Researcher: The target is a carboxymuconolactone decarboxylase-like domain-containing protein from Friedmanniomyces endolithicus.

Target sequence: MLVGLGEATQGVLPLDAREVVSLVCAAHFGSVYATQAHTEIAMKLKLLSHAQCQSITAGEKAEGMSEVGNLAYETAYFLLNVRGPLSQELWDQCLRAFGKEGTVGLVHYVALCTWTSIALNAAM

Starting nanobody, numbered sequentially rather than by an antibody scheme: EVQLVESGGGVVQPGGSLRLSCAASGSTLSRYDVAWYRQAPGKQRELVALIEYGDDTNSADSVKGRFTISRVNAKDTVYLQMNSLRPEDTALYYCYMLKHLGVFYGAYWGQGTLVTVSS

Predicted complex (target, then binder):
């Protein structure tokens, strides 16, 4: 089940957006190993610069990201930090950038990265 | 255990073409992000091309227009088509696969296939 959710969300999200979500979630939950690993992945695959990864892990929006990277950051940050429903404004921006499947996939990817960050912290 | 196997390397003259293949055992390739890296003697391993699960692709500036990464899902194989080869493309070429599960990941490397471009 969990592997099937991962596969379903990966195919609808650009890799840079997936790495942004991973970094936001890992930093939010204090998963130092995951933060370091995803920084390395993002840099190795030329998805994000070191400075961009540092900003994200410090809880700040990075400069110079793609449109999909910016939306991935804002959506993940909102879902993790703001109580209540996702804002209509962010939802509509995500629909324009990702489509319906991509927007649903983004939300579920944040949930998956949250789940795995908590699980990692519990096991470490 | 996931293992990646590259093939298709060889010796070719400048201006020639080669097609590298990457296949996996213990996993599929068609549902994950796959890249080609290369390492020339005395140099660091560098990213050549990336194909994302969603099939978006990107190539390094040094090979853009000459190399094309692709995936054939029916064969569960990722290819690197290398055209207009130059002596500076001589390197050991590695397949790389990134498997995500949220913040968990696995990164897998093949053993490499040698490409030599020389007269």
């Amino acid at each position: 089940m969990l592997v099937g959710l991962g596969e379903a969300t990966q195919g609808v999200l650009p890799l840079d957006a997936r790495e942004v979500v991973s970094l936001v979630c890992a930093a939010h939950f204090g998963s130092v190993y995951a933060t370091q690993a995803h920084t390395e992945i993002a840099m190795k695959l030329k998805l994000l610069s070191h400075a961009q990864c540092q900003s994200i892990t410090a809880g700040e929006k990075a400069e110079g990201m793609s449109e999909v990277g910016n939306l991935a950051y804002e959506t993940a940050y909102f879902l993790l930090n703001v109580r209540g429903p996702l804002s209509q404004e962010l939802w509509d921006q995500c629909l324009r950038a990702f489509g319906k499947e991509g927007t649903v996939g983004l939300v579920h990817y944040v949930a998956l990265c949250t789940w795995t960050s908590i699980a990692l912290n519990a096991a470490m | 255990e996931v293992q990646l196997v590259e093939s298709g390397g060889g010796v070719v003259q400048p201006g020639g073409s080669l097609r590298l293949s990457c296949a996996a055992s213990g996993s599929t390739l068609s549902r994950y992000d796959v890249a080609w890296y290369r390492q020339a003697p005395g140099k660091q391993r560098e990213l050549v091309a990336l194909i994302e699960y969603g099939d978006d692709t990107n190539s390094a500036d040094s090979v853009k227009g000459r190399f094309t990464i692709s995936r054939v899902n029916a064969k569960d194989t990722v290819y690197l088509q290398m055209n207009s080869l130059r002596p500076e493309d001589t390197a050991l070429y590695y397949c790389y696969m990134l498997k995500h599960l949220g913040v968990f990941y696995g990164a897998y490397w093949g053993q490499g296939t040698l490409v030599t471009v020389s007269s």

Modeller: Every structure and binding outcome here is a computational prediction, not a measurement.

Researcher: What do N58K and V103P do? In CDR2, N58 has no lasting contact. In CDR3, V103 packs against target S22, A34, C113 and T116, and its backbone hydrogen-bonds to H38 and T116.

Modeller: Predicted affinity decreases sharply, and no reliable pose emerges. Proline lacks an amide hydrogen and restricts the backbone, which could disrupt those bonds, though N58K may contribute.

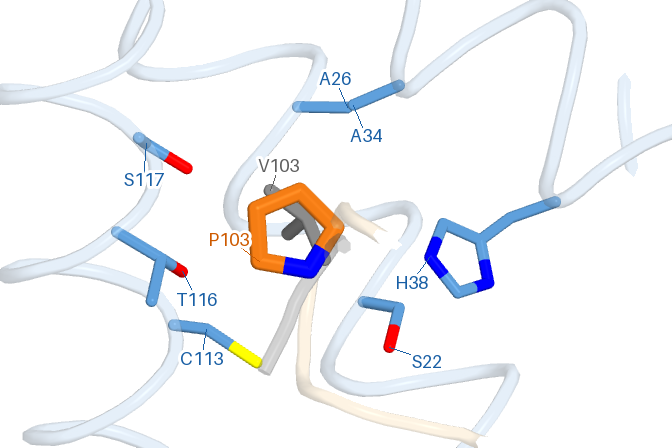
V103P near target S22, A34, H38 and T116, with the old side chain gray, the new one orange and target residues blue. Throughout, dashed lines are the polar contacts of just the one model drawn; the text counts only contacts that most of the models share.

Researcher: And Y53F with H100P? CDR2's Y53 rests on target Q10 and G11, while CDR3's H100 hydrogen-bonds to Q10, E19 and Y109.

Modeller: This mutant is predicted to bind much worse. F53 keeps only G11, and P100 lies against G6, E7 and Q10 without histidine's hydrogen bonds. The nanobody shifts, losing its salt bridges to target E7 and R18. Removing a polar anchor is a plausible cause.

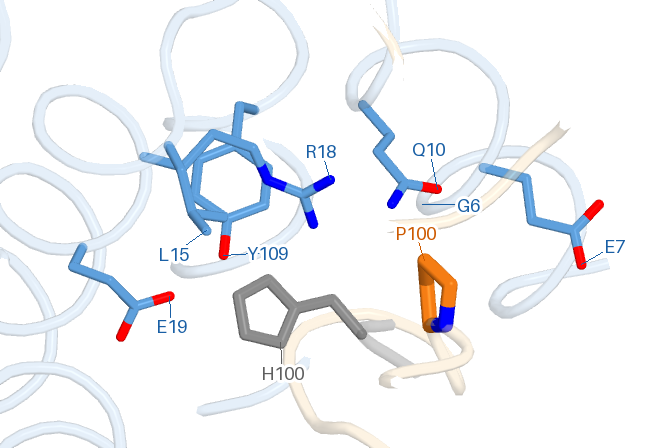
H100P with target Q10, E19 and Y109.

Researcher: What about Y32V and L101F? Y32 in CDR1 grazes target E7, and L101 in CDR3 sits against L2, V3 and L112.

Modeller: The modelled interface improves, making this the working design. V32 has no persistent contact, while F101 keeps leucine's partners and adds T116. The ring may cover that hydrophobic patch more fully, but either mutation could be responsible.

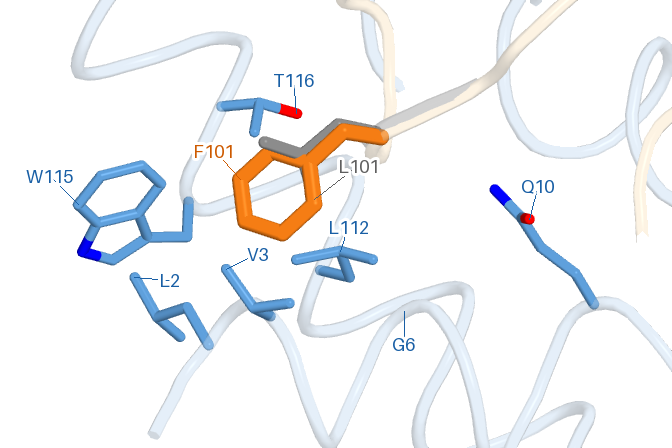
L101F with target L2, V3, L112 and T116.

Researcher: Next come Y53I, G54N and L98Y. Y53 lies on target Q10 and G11 and now bonds to E7's backbone. Its neighbour G54 brushes G11, and CDR3's L98 touches I41.

Modeller: Computed binding goes up, and all three join the working design. I53 contacts Q10, G11 and R18, while N54 still only brushes G11. Y98 spans L15, E19, I41 and L45 and hydrogen-bonds to E19 and H38. Nanobody H100 trades its E19 bond for bonds to Q10 and R18. Tyrosine seems suited to this mixed greasy and polar site, though its share isn't isolated.

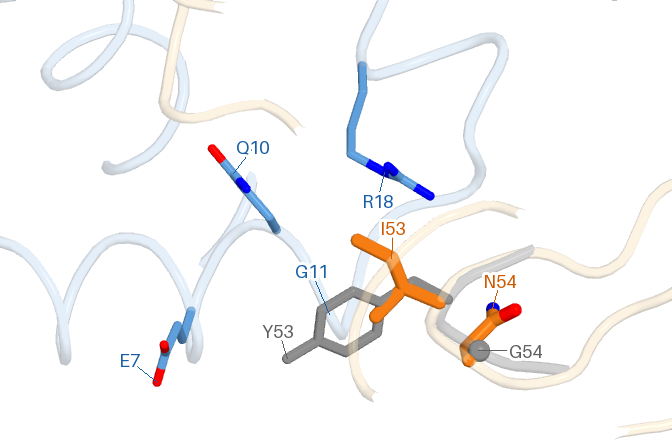
Y53I and G54N with target E7, Q10, G11 and R18.

Researcher: How do Y98G and V103L fare? Y98 makes those contacts around target E19, and V103 sits among S22, A34, C113 and T116.

Modeller: They are expected to reduce affinity greatly. G98 holds nothing, whereas L103 keeps its backbone bonds and reaches further, to A26, S117 and L120. Losing tyrosine's packing and hydroxyl probably matters, and leucine may also crowd its site.

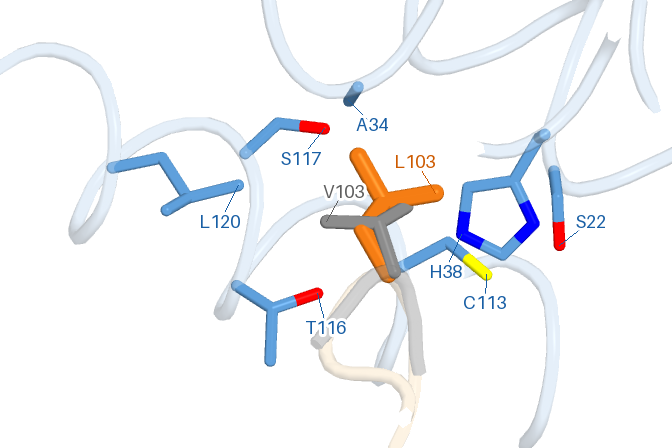
V103L with target S22, A34, C113 and L120.

Researcher: What happens with A35W and E52W? CDR1's A35 skims target L45, and CDR2's E52 packs against L15 and hydrogen-bonds to its backbone.

Modeller: The modelled interface deteriorates severely, leaving no trustworthy pose. Two bulky indoles may simply not fit, and the carboxylate that bonded to L15 is gone.

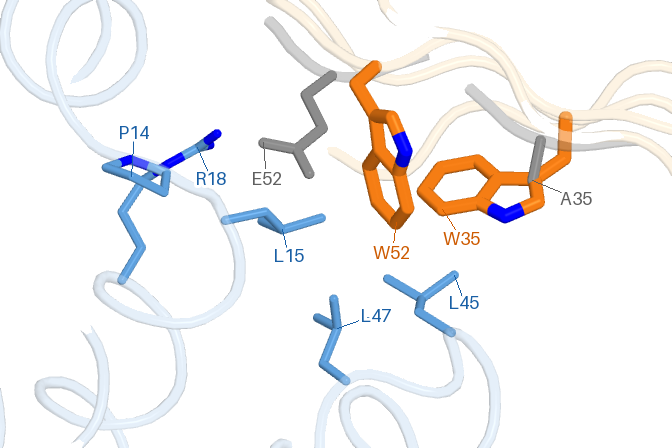
E52W and A35W with target P14, L15, R18 and L45.

Researcher: Consider H100P, F101V and V103P. H100 bonds to target Q10, R18 and Y109, F101 covers L2, V3, G6, L112 and T116, and V103 makes backbone bonds to H38 and T116.

Modeller: Computed binding drops steeply, with no dependable placement of the nanobody. Two prolines could distort this closely bonded loop, so little can be concluded about valine at 101.

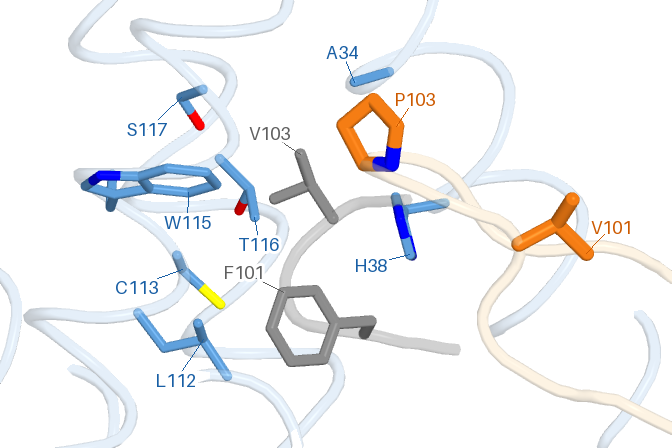
V103P and F101V laid onto the earlier design's pose, near target H38, L112 and T116.

Researcher: And F101L with G102V? F101 occupies the target's L2 and L112 patch, and the backbone of G102 hydrogen-bonds to Q10 and Y109.

Modeller: The pair is predicted to bind far worse. L101 loses hold of the patch, V102 only grazes L112, W115 and T116, and glycine's bonds vanish. Leucine made contact here in the starting design, so I suspect the branched valine displaces the loop.

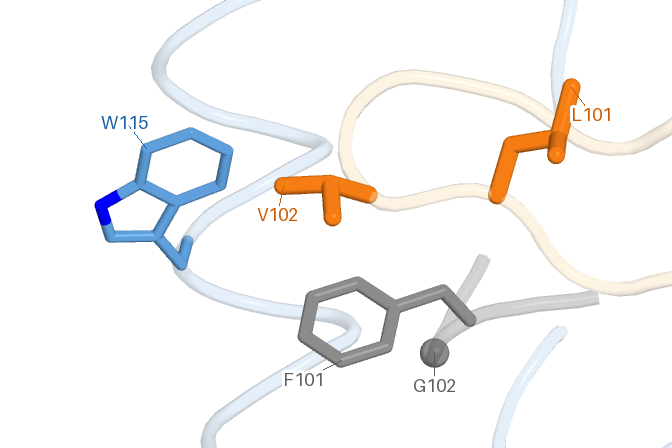
G102V and F101L near target W115, with the old binder laid onto the new pose.

Researcher: What of R31K and Y96W? CDR1's R31 forms a salt bridge with target E7, and Y96, at the base of CDR3, lies against K44 and L45.

Modeller: Predicted affinity decreases substantially. K31 keeps the charge but hardly reaches E7. W96 adds I41, yet nanobody Y98 loses target L45 and nanobody W109 loses K44. Arginine's reach may matter, and the indole may push its neighbours aside.

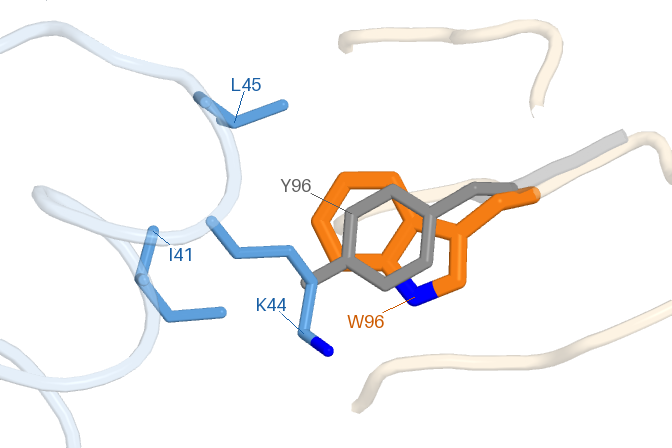
Y96W with target I41, K44 and L45.

Researcher: Take I53T and G102S. I53 packs against target Q10, G11 and R18, and G102 has its backbone bonds to Q10 and Y109.

Modeller: Computed binding goes down. T53 swaps packing for hydrogen bonds to G11's backbone and R18. S102 keeps the backbone bonds, touches L112 and bonds to T116. However, nanobody H100, F101 and V103 each give up a contact, suggesting that even a small side chain at 102 unsettles the loop.

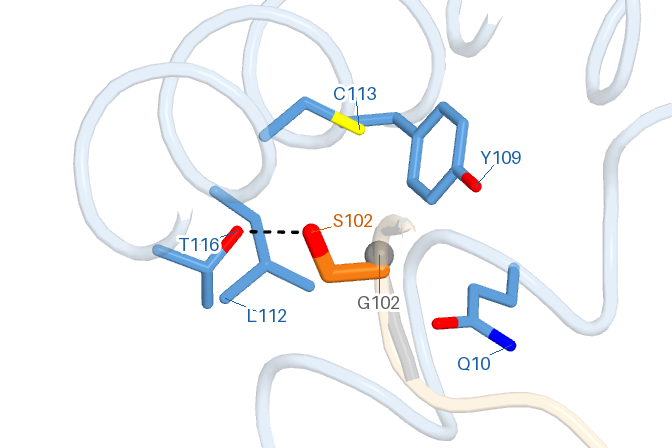
G102S with target Q10, Y109, L112 and T116.

Researcher: How about L50N and F101Y? CDR2's L50 leans on target L15, and F101 covers the patch around L2, V3 and L112.

Modeller: These mutations are expected to reduce affinity. N50 lets go of L15. Y101 bonds to L2's backbone and gains W115 but loses V3. Both add polarity against hydrophobic surfaces, which may cost more than one hydrogen bond repays.

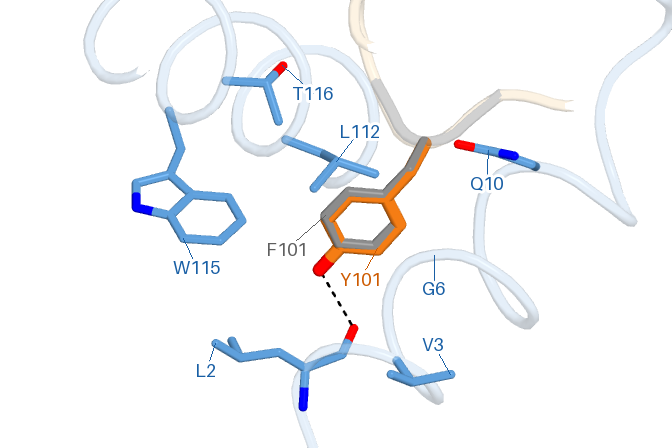
F101Y with target L2, V3, L112 and W115.

Researcher: What do R31L and Y98W give? R31 pairs with target E7, and Y98 combines packing with hydrogen bonds to E19 and H38.

Modeller: The modelled interface deteriorates markedly. L31 touches E7 but cannot form a salt bridge. W98 retains tyrosine's packing partners without its hydrogen bonds. Packing alone seems a poor substitute for these polar interactions.

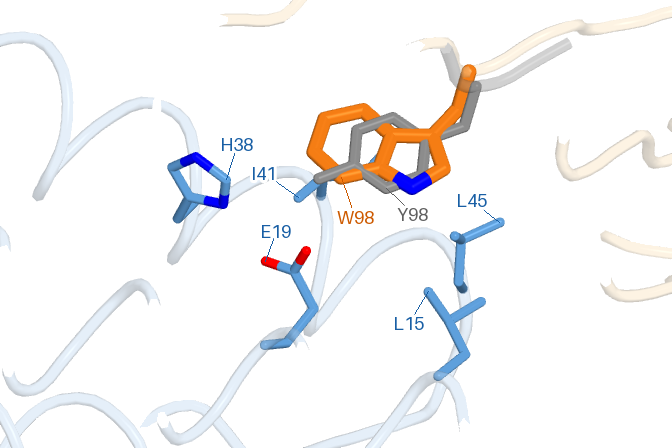
Y98W with target L15, E19, H38, I41 and L45.

Researcher: Now Y98L, H100P and F101V. Y98 bonds to target E19 and H38, H100 bonds to Q10, R18 and Y109, and F101 lies on the L2 patch.

Modeller: This mutant is predicted to bind much worse. The pose moves, leaving L98 on I41 and L45, P100 on Q10, and V101 without a stable partner. Stripping both polar anchors probably lets the loop slide.

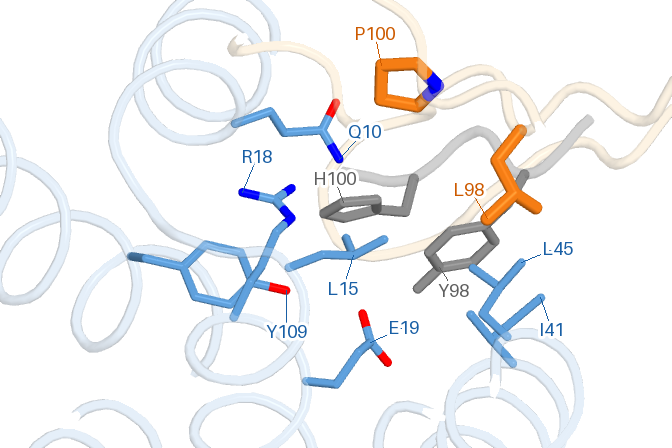
Y98L and H100P with target Q10, R18, E19 and Y109.

Researcher: And I53F with Y98L? I53 contacts target Q10, G11 and R18, while Y98 stretches from L15 and E19 to I41 and L45.

Modeller: Predicted affinity falls a long way. F53 exchanges R18 for E7, and L98 touches only I41. Nanobody H100 turns from Q10 and R18 back to E19. That suggests tyrosine also helps organise the histidine's bonds, although F53 may share the blame.

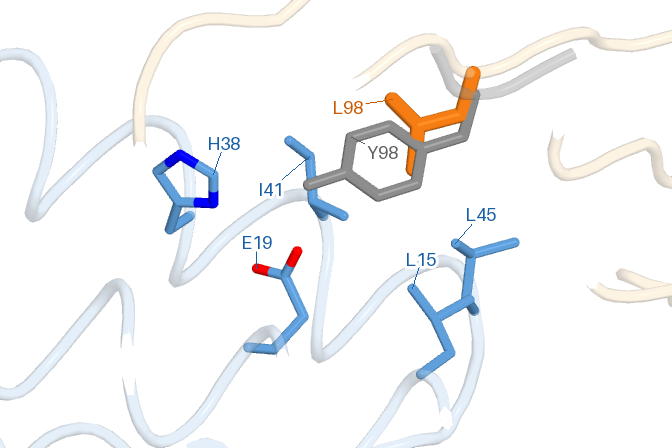
Y98L with target L15, E19, H38, I41 and L45.

Researcher: What about V103A and F104I? V103 nestles among target S22, A34, C113 and T116, and F104 rests on T116 and L120.

Modeller: Computed binding goes down sharply. A103 keeps the backbone bonds but loses valine's packing, while I104 retains both partners. Nanobody G102 also loses its bond to target Y109. An underfilled pocket at 103 is the likeliest explanation.

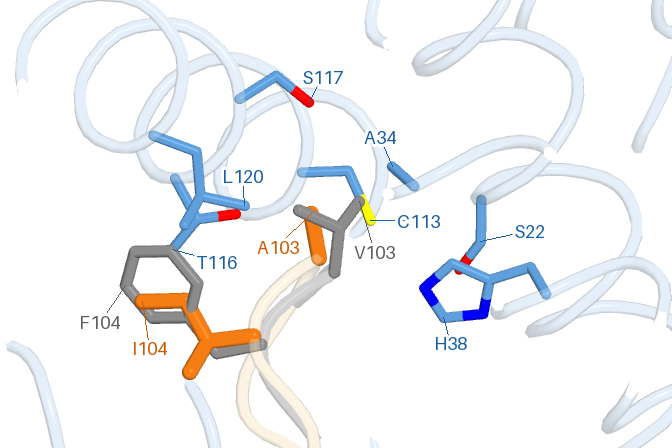
V103A and F104I with target S22, A34, T116 and L120.

Researcher: How does Y98L go with G102N? Y98 hydrogen-bonds to target E19 and H38, and G102's backbone to Q10 and Y109.

Modeller: The combination is expected to reduce affinity considerably. L98 again reaches only I41. N102 bonds to L112, C113 and T116, but glycine's bonds disappear, as does nanobody R31's salt bridge. The new bonds apparently cannot make up for those lost.

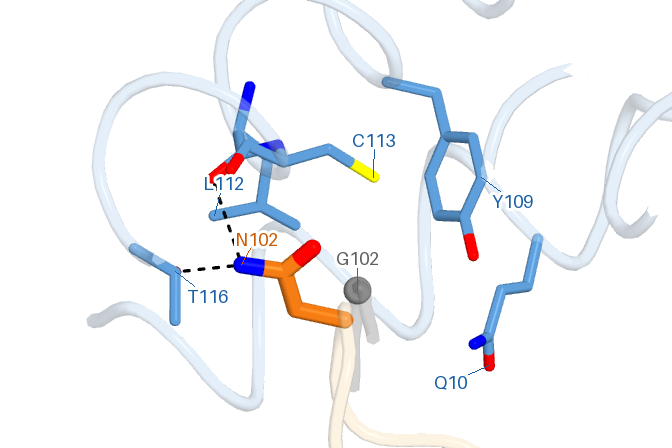
G102N with target Q10, Y109, L112, C113 and T116.

Researcher: What happens with Y98K, F101W and Y105D? Y98 bonds to target E19 and H38, and F101 covers the L2 patch. Also in CDR3, Y105 packs on target A37 and I41 and bonds to Y33.

Modeller: Predicted affinity decreases drastically, and no pose is credible. Placing charges against partly hydrophobic surfaces could be costly, as could tryptophan's bulk, but the effects can't be separated.

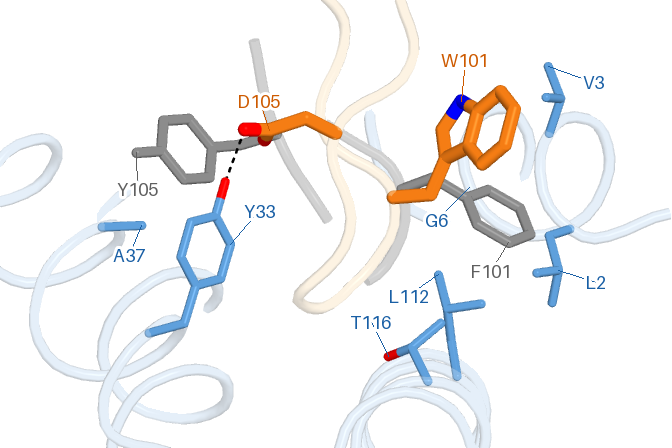
F101W and Y105D with target L2, Y33, A37 and L112.

Researcher: And F101V with A107E? F101 touches target L2, V3, G6, L112 and T116, while A107 in CDR3 has no regular partner.

Modeller: This mutant is predicted to bind better and becomes the working design. V101 keeps L2, V3 and L112. E107 packs against I41 and forms a salt bridge with K44, though nanobody W109 loses its K44 contact. The charge pair plausibly supplies the gain, and valine seems adequate when the surrounding loop is intact, but neither is isolated.

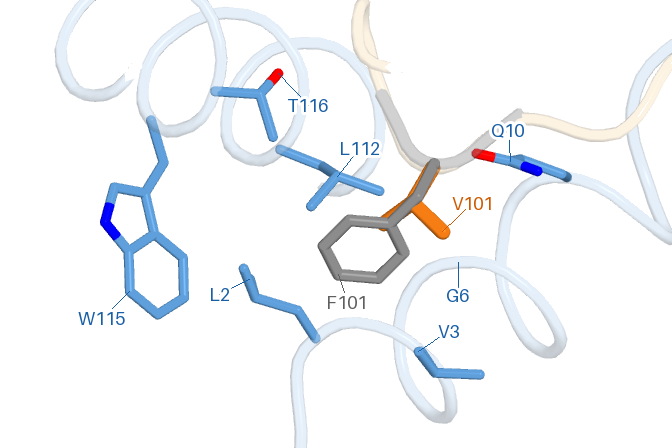
F101V with target L2, V3, G6, L112 and T116.

Researcher: Which design comes out best overall?

Modeller: That last one, carrying Y32V, Y53I, G54N, L98Y, L101V and A107E relative to the start. It is predicted to bind far better than the starting nanobody, with a confidently modelled interface.

Its sequence is: EVQLVESGGGVVQPGGSLRLSCAASGSTLSRVDVAWYRQAPGKQRELVALIEINDDTNSADSVKGRFTISRVNAKDTVYLQMNSLRPEDTALYYCYMYKHVGVFYGEYWGQGTLVTVSS

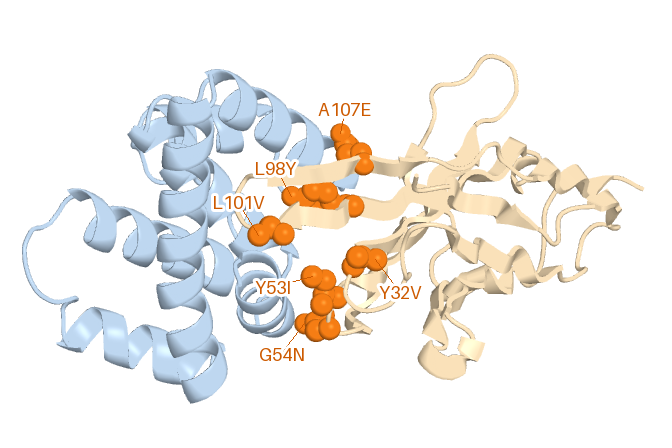
The final complex, with the target pale blue, the binder pale orange and side chains that differ from the start as orange spheres.

Researcher: What does this target want from a binder?

Modeller: The predictions favor a closely fitted CDR3 on a largely helical surface. That means tyrosine at 98 to pack and bond to target E19, and histidine at 100 for Q10, R18 and Y109. Position 101 suits a hydrophobic residue against target L2, V3 and L112, followed by glycine at 102 and valine at 103, whose backbones both hydrogen-bond to the target. Aromatics at 104 and 105 cover target L120, A37 and I41.

Around that loop, the favored design pairs nanobody R31, D33 and E107 with target E7, R18 and K44, respectively. Nanobody L50 and E52 hold target L15, I53 lies over Q10 and G11, and nanobody Y37, L47 and Y96 meet the target's K44 to K46 stretch.

Since the mutations come in groups, single-position preferences remain inferences. Still, the predictions argue against proline at 100 or 103, any side chain at 102, resizing V103, replacing Y98 or R31, and adding tryptophans or polar groups at snug hydrophobic sites. Extra contacts seem to offer little when they disturb the loop's existing hydrogen bonds.